Designing a minibinder against Dicer homolog 3

Our target, from endoribonuclease Dicer homolog 3 of Pentapetalae, is: MKKGGPRSALYDLCKKVQWPMPTFDTTETKSRNAIEFGEGPQKRKGFDSHVSKIILKMLSFGVVECEGEARADKKTSYDSAGLVMLQKWGQVIIGGSILEA

The starting binder, a helical protein of 82 residues, is: SDEDEEDADELIDKIIDLIADIIKILPEIGPTASIASKFASIMSLFASAVAAGSSASKKSYEKILELAKDLKAEVEELKASQ

Predicted complex (target, then binder):
Amino acid sequence: MKKGGPRSALYDLCKKVQWPMPTFDTTETKSRNAIEFGEGPQKRKGFDSHVSKIILKMLSFGVVECEGEARADKKTSYDSAGLVMLQKWGQVIIGGSILEA
Amino acid sequence: SDEDEEDADELIDKIIDLIADIIKILPEIGPTASIASKFASIMSLFASAVAAGSSASKKSYEKILELAKDLKAEVEELKASQ
Repeated sequence: MKKGGPRSALYDLCKKVQWPMPTFDTTETKSRNAIEFGEGPQKRKGFDSHVSKIILKMLSFGVVECEGEARADKKTSYDSAGLVMLQKWGQVIIGGSILEA
Repeated sequence: SDEDEEDADELIDKIIDLIADIIKILPEIGPTASIASKFASIMSLFASAVAAGSSASKKSYEKILELAKDLKAEVEELKASQ
């Protein structure tokens, strides 16, 4: 059973630690030719490439930015950025905590 | 108790609670390389599990929960020893 995925988990975690909700900055690039996004059975085609950067303000650990992969629409670009943030969050938080002092 | 079984949503919420508790303790103790590595591993496993959605097994979440409980106990012990 599917549960909303990594972006939802990230939001829930921010709520629990009382950090501001993440924000997104999306860059849209139009192409004259069709572009393929993703791999395997989830592959899609489109004329607009969406790359989202997620910004997380971690009150005790500073501000971190992660960029996702190019996707066919804004929503899936948000999901990509959210996954990258969640996957690398432990490494970024620990590195930031040590360096921030 | 009237609970028939625990589902993935409940495990995910418990894991998030534990991760949040650890995050709140880390600035107080100054994490060691060992603690940092364990926390990064838990986050990576959790991210992979939630990304897999319905393909993630209940056992995967149970393992992550167990690791998070162990790390929380470790950081609590370190805090108390200071």

The site is a largely helical face of the target, with greasy residues such as L13, L83, L86, W89 and I94 and the charged K16. The binder meets it with its first two helices. Every structure and outcome here is computed, and none is measured.

We begin with I23M+M43Q. Binder I23 rests against target L13, V17, W19, W89 and I93, and M43 against target W89 and G90. The predicted effect is negative. Methionine loses L13, while glutamine leaves W89 and hydrogen-bonds to the target's L86 backbone. Lost nonpolar packing is a plausible cause.

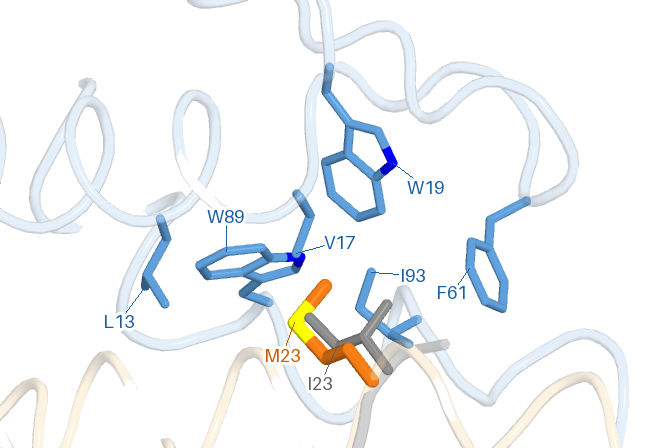
I23M near target V17, W19 and W89, with the old side chain gray, the new orange and the target blue. The close-ups each come from a single predicted structure, whose polar contacts are dashed; a bond that most other predictions lack is treated as absent in the text.

Next is I12L+L26M. I12 has no lasting contact, and L26 grazes target F61. Predicted binding is about the same. L12 stays off the target and M26 only brushes I93, so probably little is at stake.

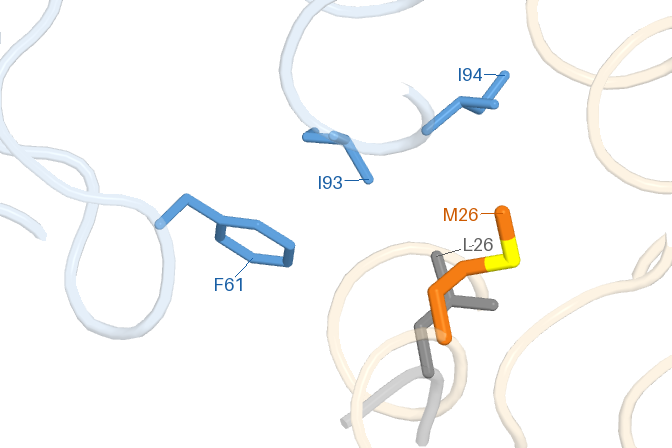
L26M with target F61, I93 and I94.

D9S+A40G trims residues that touch target K3 and G90, respectively. Expected affinity hardly moves. S9 lets go and G40 scarcely reaches G90, suggesting that both contacts are dispensable.

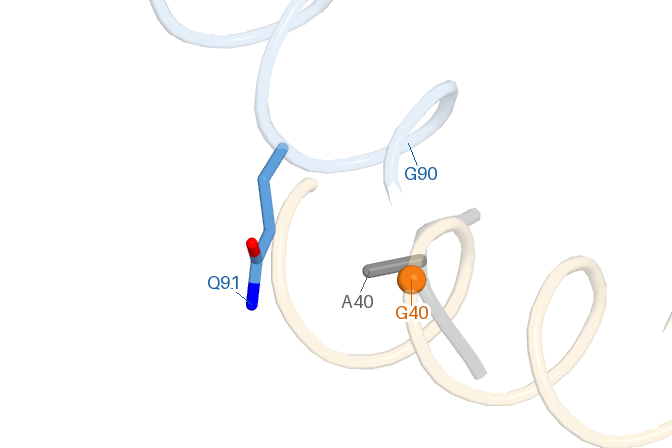
A40G beside target G90 and Q91.

In I16L+F46W+S54T, I16 starts against target A9, D12, L13 and K16, F46 against A9, and S54 faintly against K2. This candidate is predicted to bind more weakly. L16 loses A9, W46 adds L86, and T54 remains marginal. Leucine's different branching or tryptophan's bulk may spoil the fit.

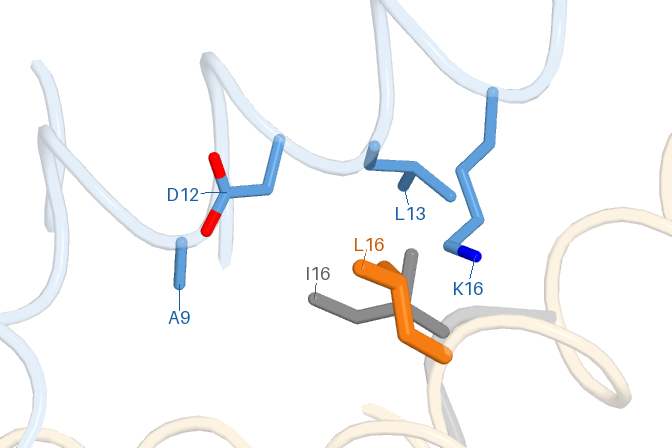
I16L among target A9, D12, L13 and K16.

Now take D9E+I12M+A20M. D9 touches target K3, I12 makes no steady contact, and A20 lies against target K16. The candidate is far less likely to bind, by the model. With no reliable pose we cannot read new contacts, though methionine may be too large for alanine's space.

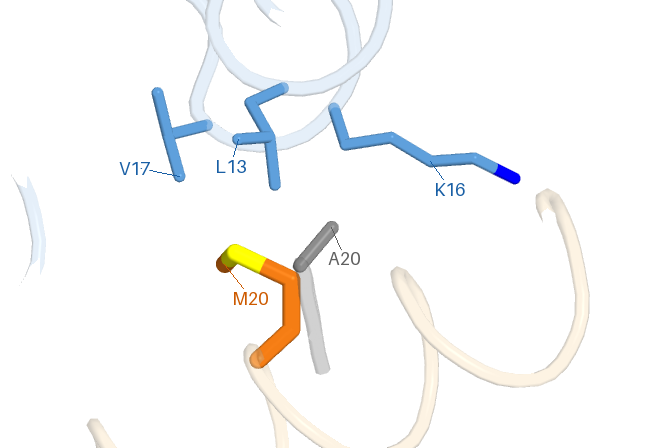
A20M near target L13, K16 and V17.

I12L+I23T pairs a residue away from the interface with the isoleucine beside the target's W19 and W89. Predicted binding is stronger, and this becomes the working design. T23 gives up L13 but keeps V17, W19, W89 and I93, and gains a hydrogen bond to W89. Threonine is branched like isoleucine and adds a hydroxyl. It is the likelier contributor, since L12 still makes no steady contact and appeared earlier in a neutral pair.

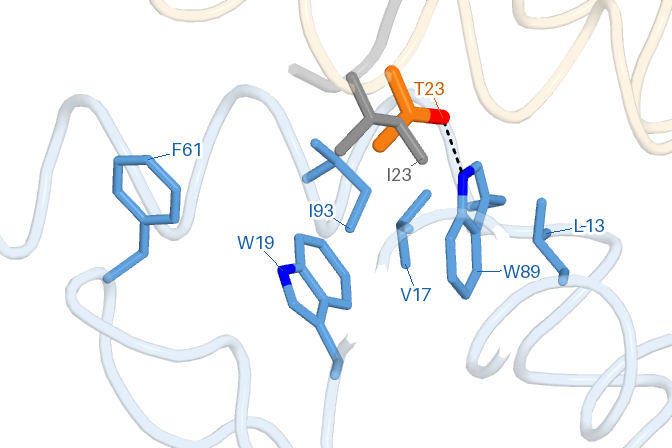
I23T amid target L13, V17, W19, W89 and I93.

On this background comes P27V+F39N+V50L. P27 touches target F61 and S97, F39 meets W89 and G90, and V50 meets G5, P6 and A9. The predicted effect is neutral. V27 keeps F61, N39 just skims G90 and I93, and L50 keeps P6 and A9. The ring at 39 seems unnecessary.

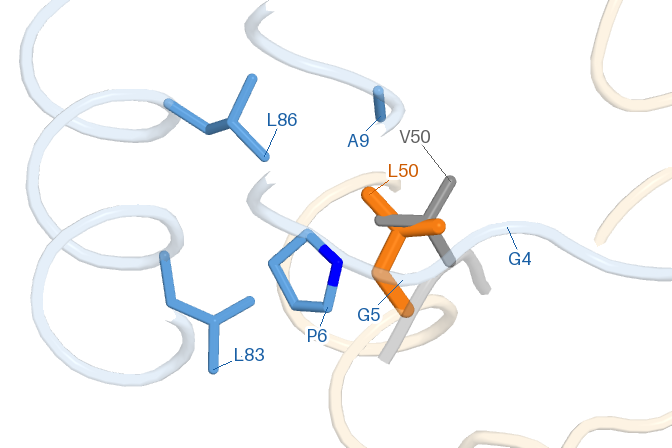
V50L near target G5, P6, A9 and L86.

L26M+F39N replaces a leucine now on target I94 and that same ring on W89 and G90. Again, predicted affinity holds level. Both new residues contact I93, and N39 hydrogen-bonds to the target's G90 backbone, perhaps offsetting the lost packing.

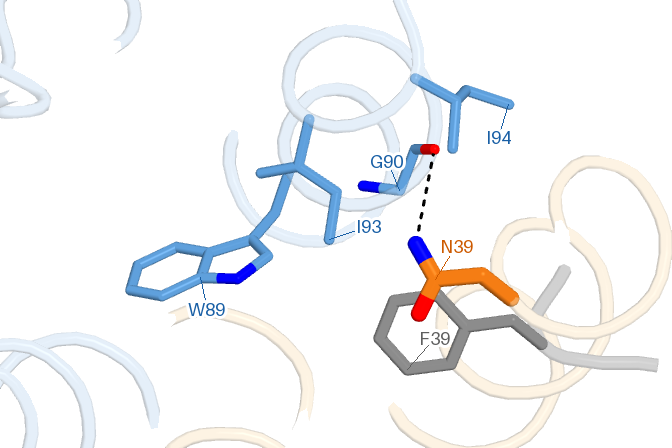
F39N alongside target W89, G90, I93 and I94.

Consider A8V+I16H+M43H. A8 is off the interface, I16 sits on target D12, L13 and K16, and M43 on L86 and W89. These changes are expected to reduce affinity sharply, and no dependable pose emerges. Polar, rigid histidines may be poor substitutes in two greasy contacts.

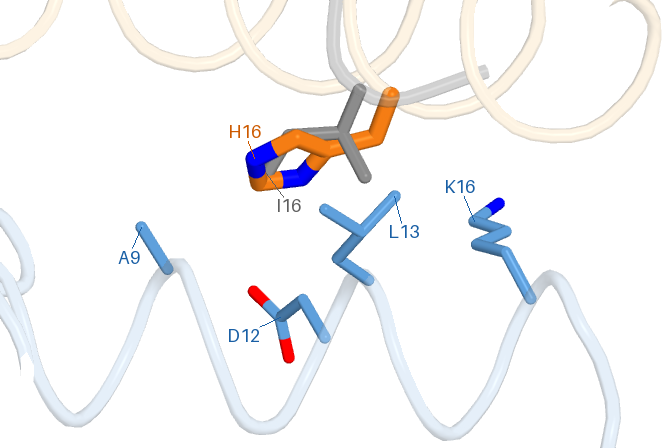
I16H, laid onto the working design's pose, with target A9, D12, L13 and K16.

I16N+D17N alters the same isoleucine and its neighbor, which forms a salt bridge with target K16. Predicted binding is much weaker, again without a trustworthy pose. The pair removes a hydrophobic side chain and a complementary charge together, and either loss could matter.

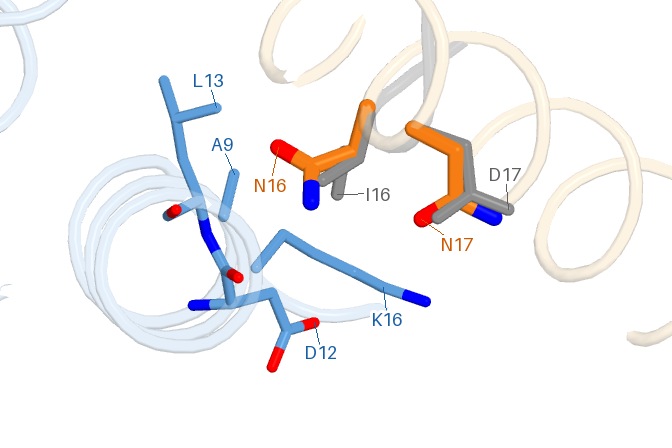
I16N+D17N, laid onto the working design's pose, near target D12, L13 and K16.

With T23D+V50F, we change the hydrogen-bond partner of target W89 and the valine on G5, P6 and A9. The predicted effect is strongly negative. The binder adopts a different pose, with D23 hydrogen-bonding to target W19, S60 and the L59 and S60 backbone, and F50 touching only A9. The original arrangement probably cannot accommodate the charge, the larger ring, or both. More hydrogen bonds need not mean a better design.

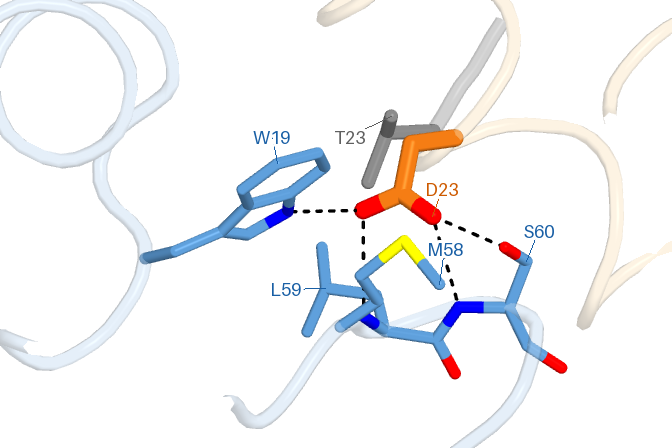
T23D with target W19, L59 and S60, the old binder laid onto the new pose.

Then we have P31K+F39I+A47F. P31, in a binder loop, touches target I94, F39 lies on W89 and G90, and A47 on L86 and Q87. The candidate is predicted to bind more tightly and takes over as the working design. K31 keeps I94, I39 settles on I93 and I94, and F47 covers L83 and Q87. Better nonpolar matching along the target helix is a reasonable explanation, though no change is tested alone.

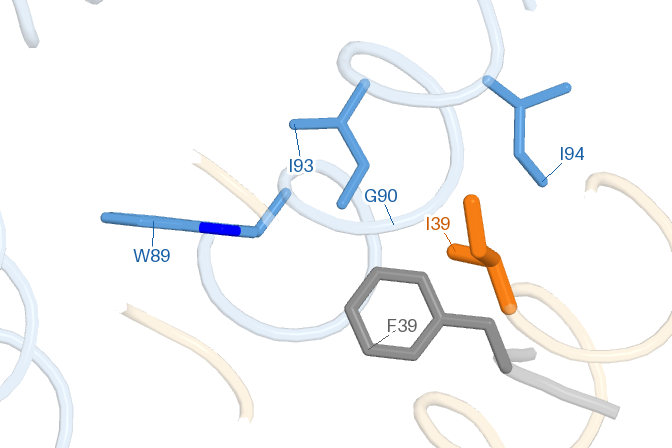
F39I with target W89, G90, I93 and I94.

T32N+I39F+A40K changes a loop residue with no steady contact, the isoleucine on target I93 and I94, and an alanine grazing I94. Expected affinity falls. N32 stays clear, F39 keeps only I93, and K40 leans on I94. The ring may fit here less well than isoleucine.

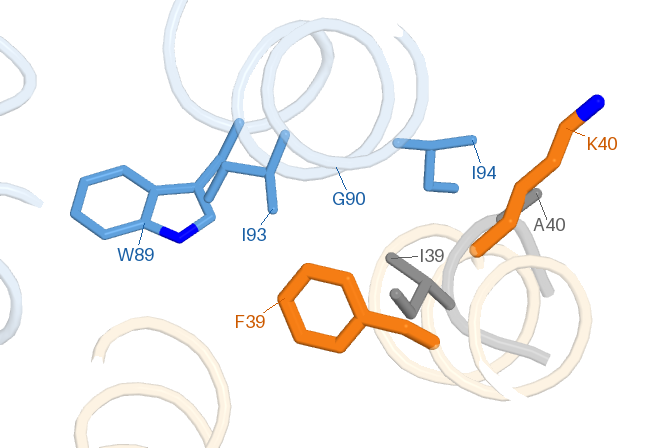
I39F+A40K beside target G90, I93 and I94.

In L18D+A51Q+A73K, only A51 starts on the target, at L83. The model predicts little difference. Q51 retains that contact while D18 and K73 stay away, so these positions appear to accept polar residues.

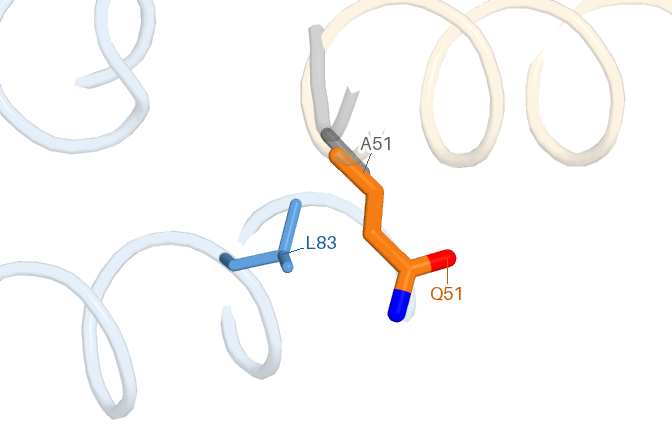
A51Q next to target L83.

D17A+A40L+M43L involves the salt bridge to target K16, the light touch on I94, and methionine's packing on W89 and G90. This one is predicted to bind far more weakly. The pose shifts: A17 loses contact, L40 brushes F61, and L43 moves to W19. Binder D13 also loses its salt bridge to K16, and T23 its hydrogen bond to W89. These interactions plausibly depend on one another.

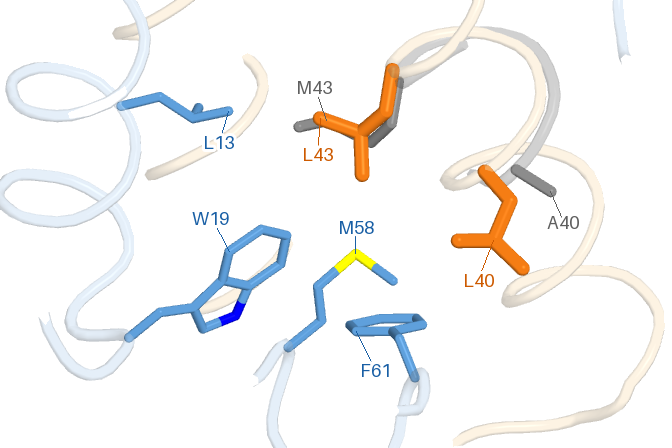
M43L+A40L near target L13, W19 and F61, the old binder laid onto the new pose.

I39F+V50L enlarges the residue on target I93 and I94 and the one on P6, L83 and L86. Predicted binding weakens. L50 keeps only P6, which may matter, although V50L was tolerated in an earlier combination. F39 retains both partners, so contacts reveal no fault there, yet both candidates restoring it fall behind.

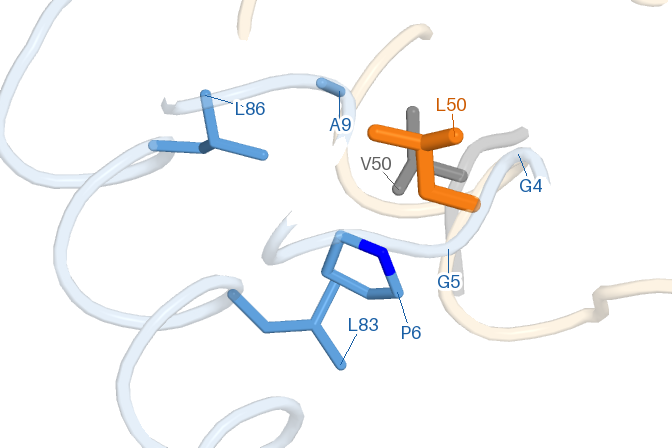
V50L among target P6, A9, L83 and L86.

In A36P+K38R+A40K, A36 rests on target I94, K38 is off the interface, and A40 hardly reaches I94. The predicted effect is negligible, and the contacts stay much the same. K40 seems tolerable, which points further toward F39 in the earlier T32N+I39F+A40K.

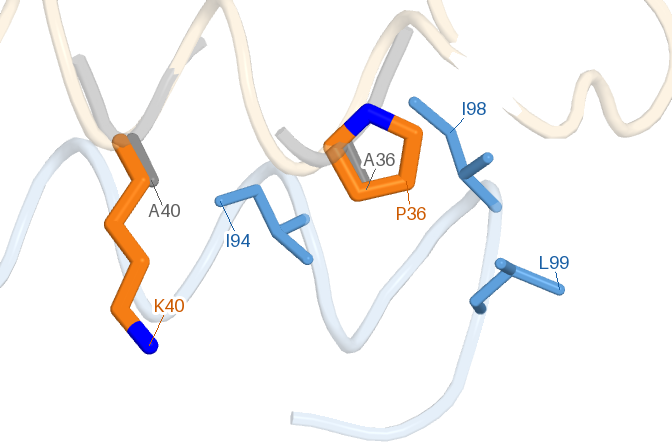
A36P+A40K near target I94, I98 and L99.

The best design overall carries I12L+I23T+P31K+F39I+A47F. It has a confidently modelled interface and is predicted to bind far more tightly than the start: SDEDEEDADELLDKIIDLIADITKILPEIGKTASIASKIASIMSLFFSAVAAGSSASKKSYEKILELAKDLKAEVEELKASQ

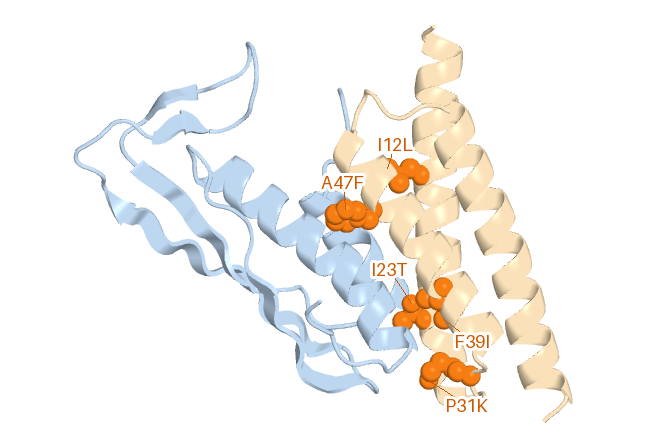
The final complex, with the target pale blue, the binder pale orange and the changed side chains as orange spheres.

So what does this target want? On the binder's first helix, the predictions favor isoleucine at 16 against target A9, D12 and L13, acidic residues at 13 and 17 for target K16, and a small residue at 20. At 23 they favor threonine, which packs by target V17 and W19 while hydrogen-bonding to W89.

On the second helix, they favor isoleucine at 39 for target I93 and I94, methionine at 43 over W89 and G90, phenylalanine at 47 on L83 and Q87, and compact valine at 50 among P6, L83 and L86. Binder positions 18, 38, 51 and 73 look forgiving.

They argue against polar residues at 16, losing the acid at 17, a charge at 23, replacing M43, and bulky side chains at 20 or 50. Because the changes came in groups, each preference remains an inference.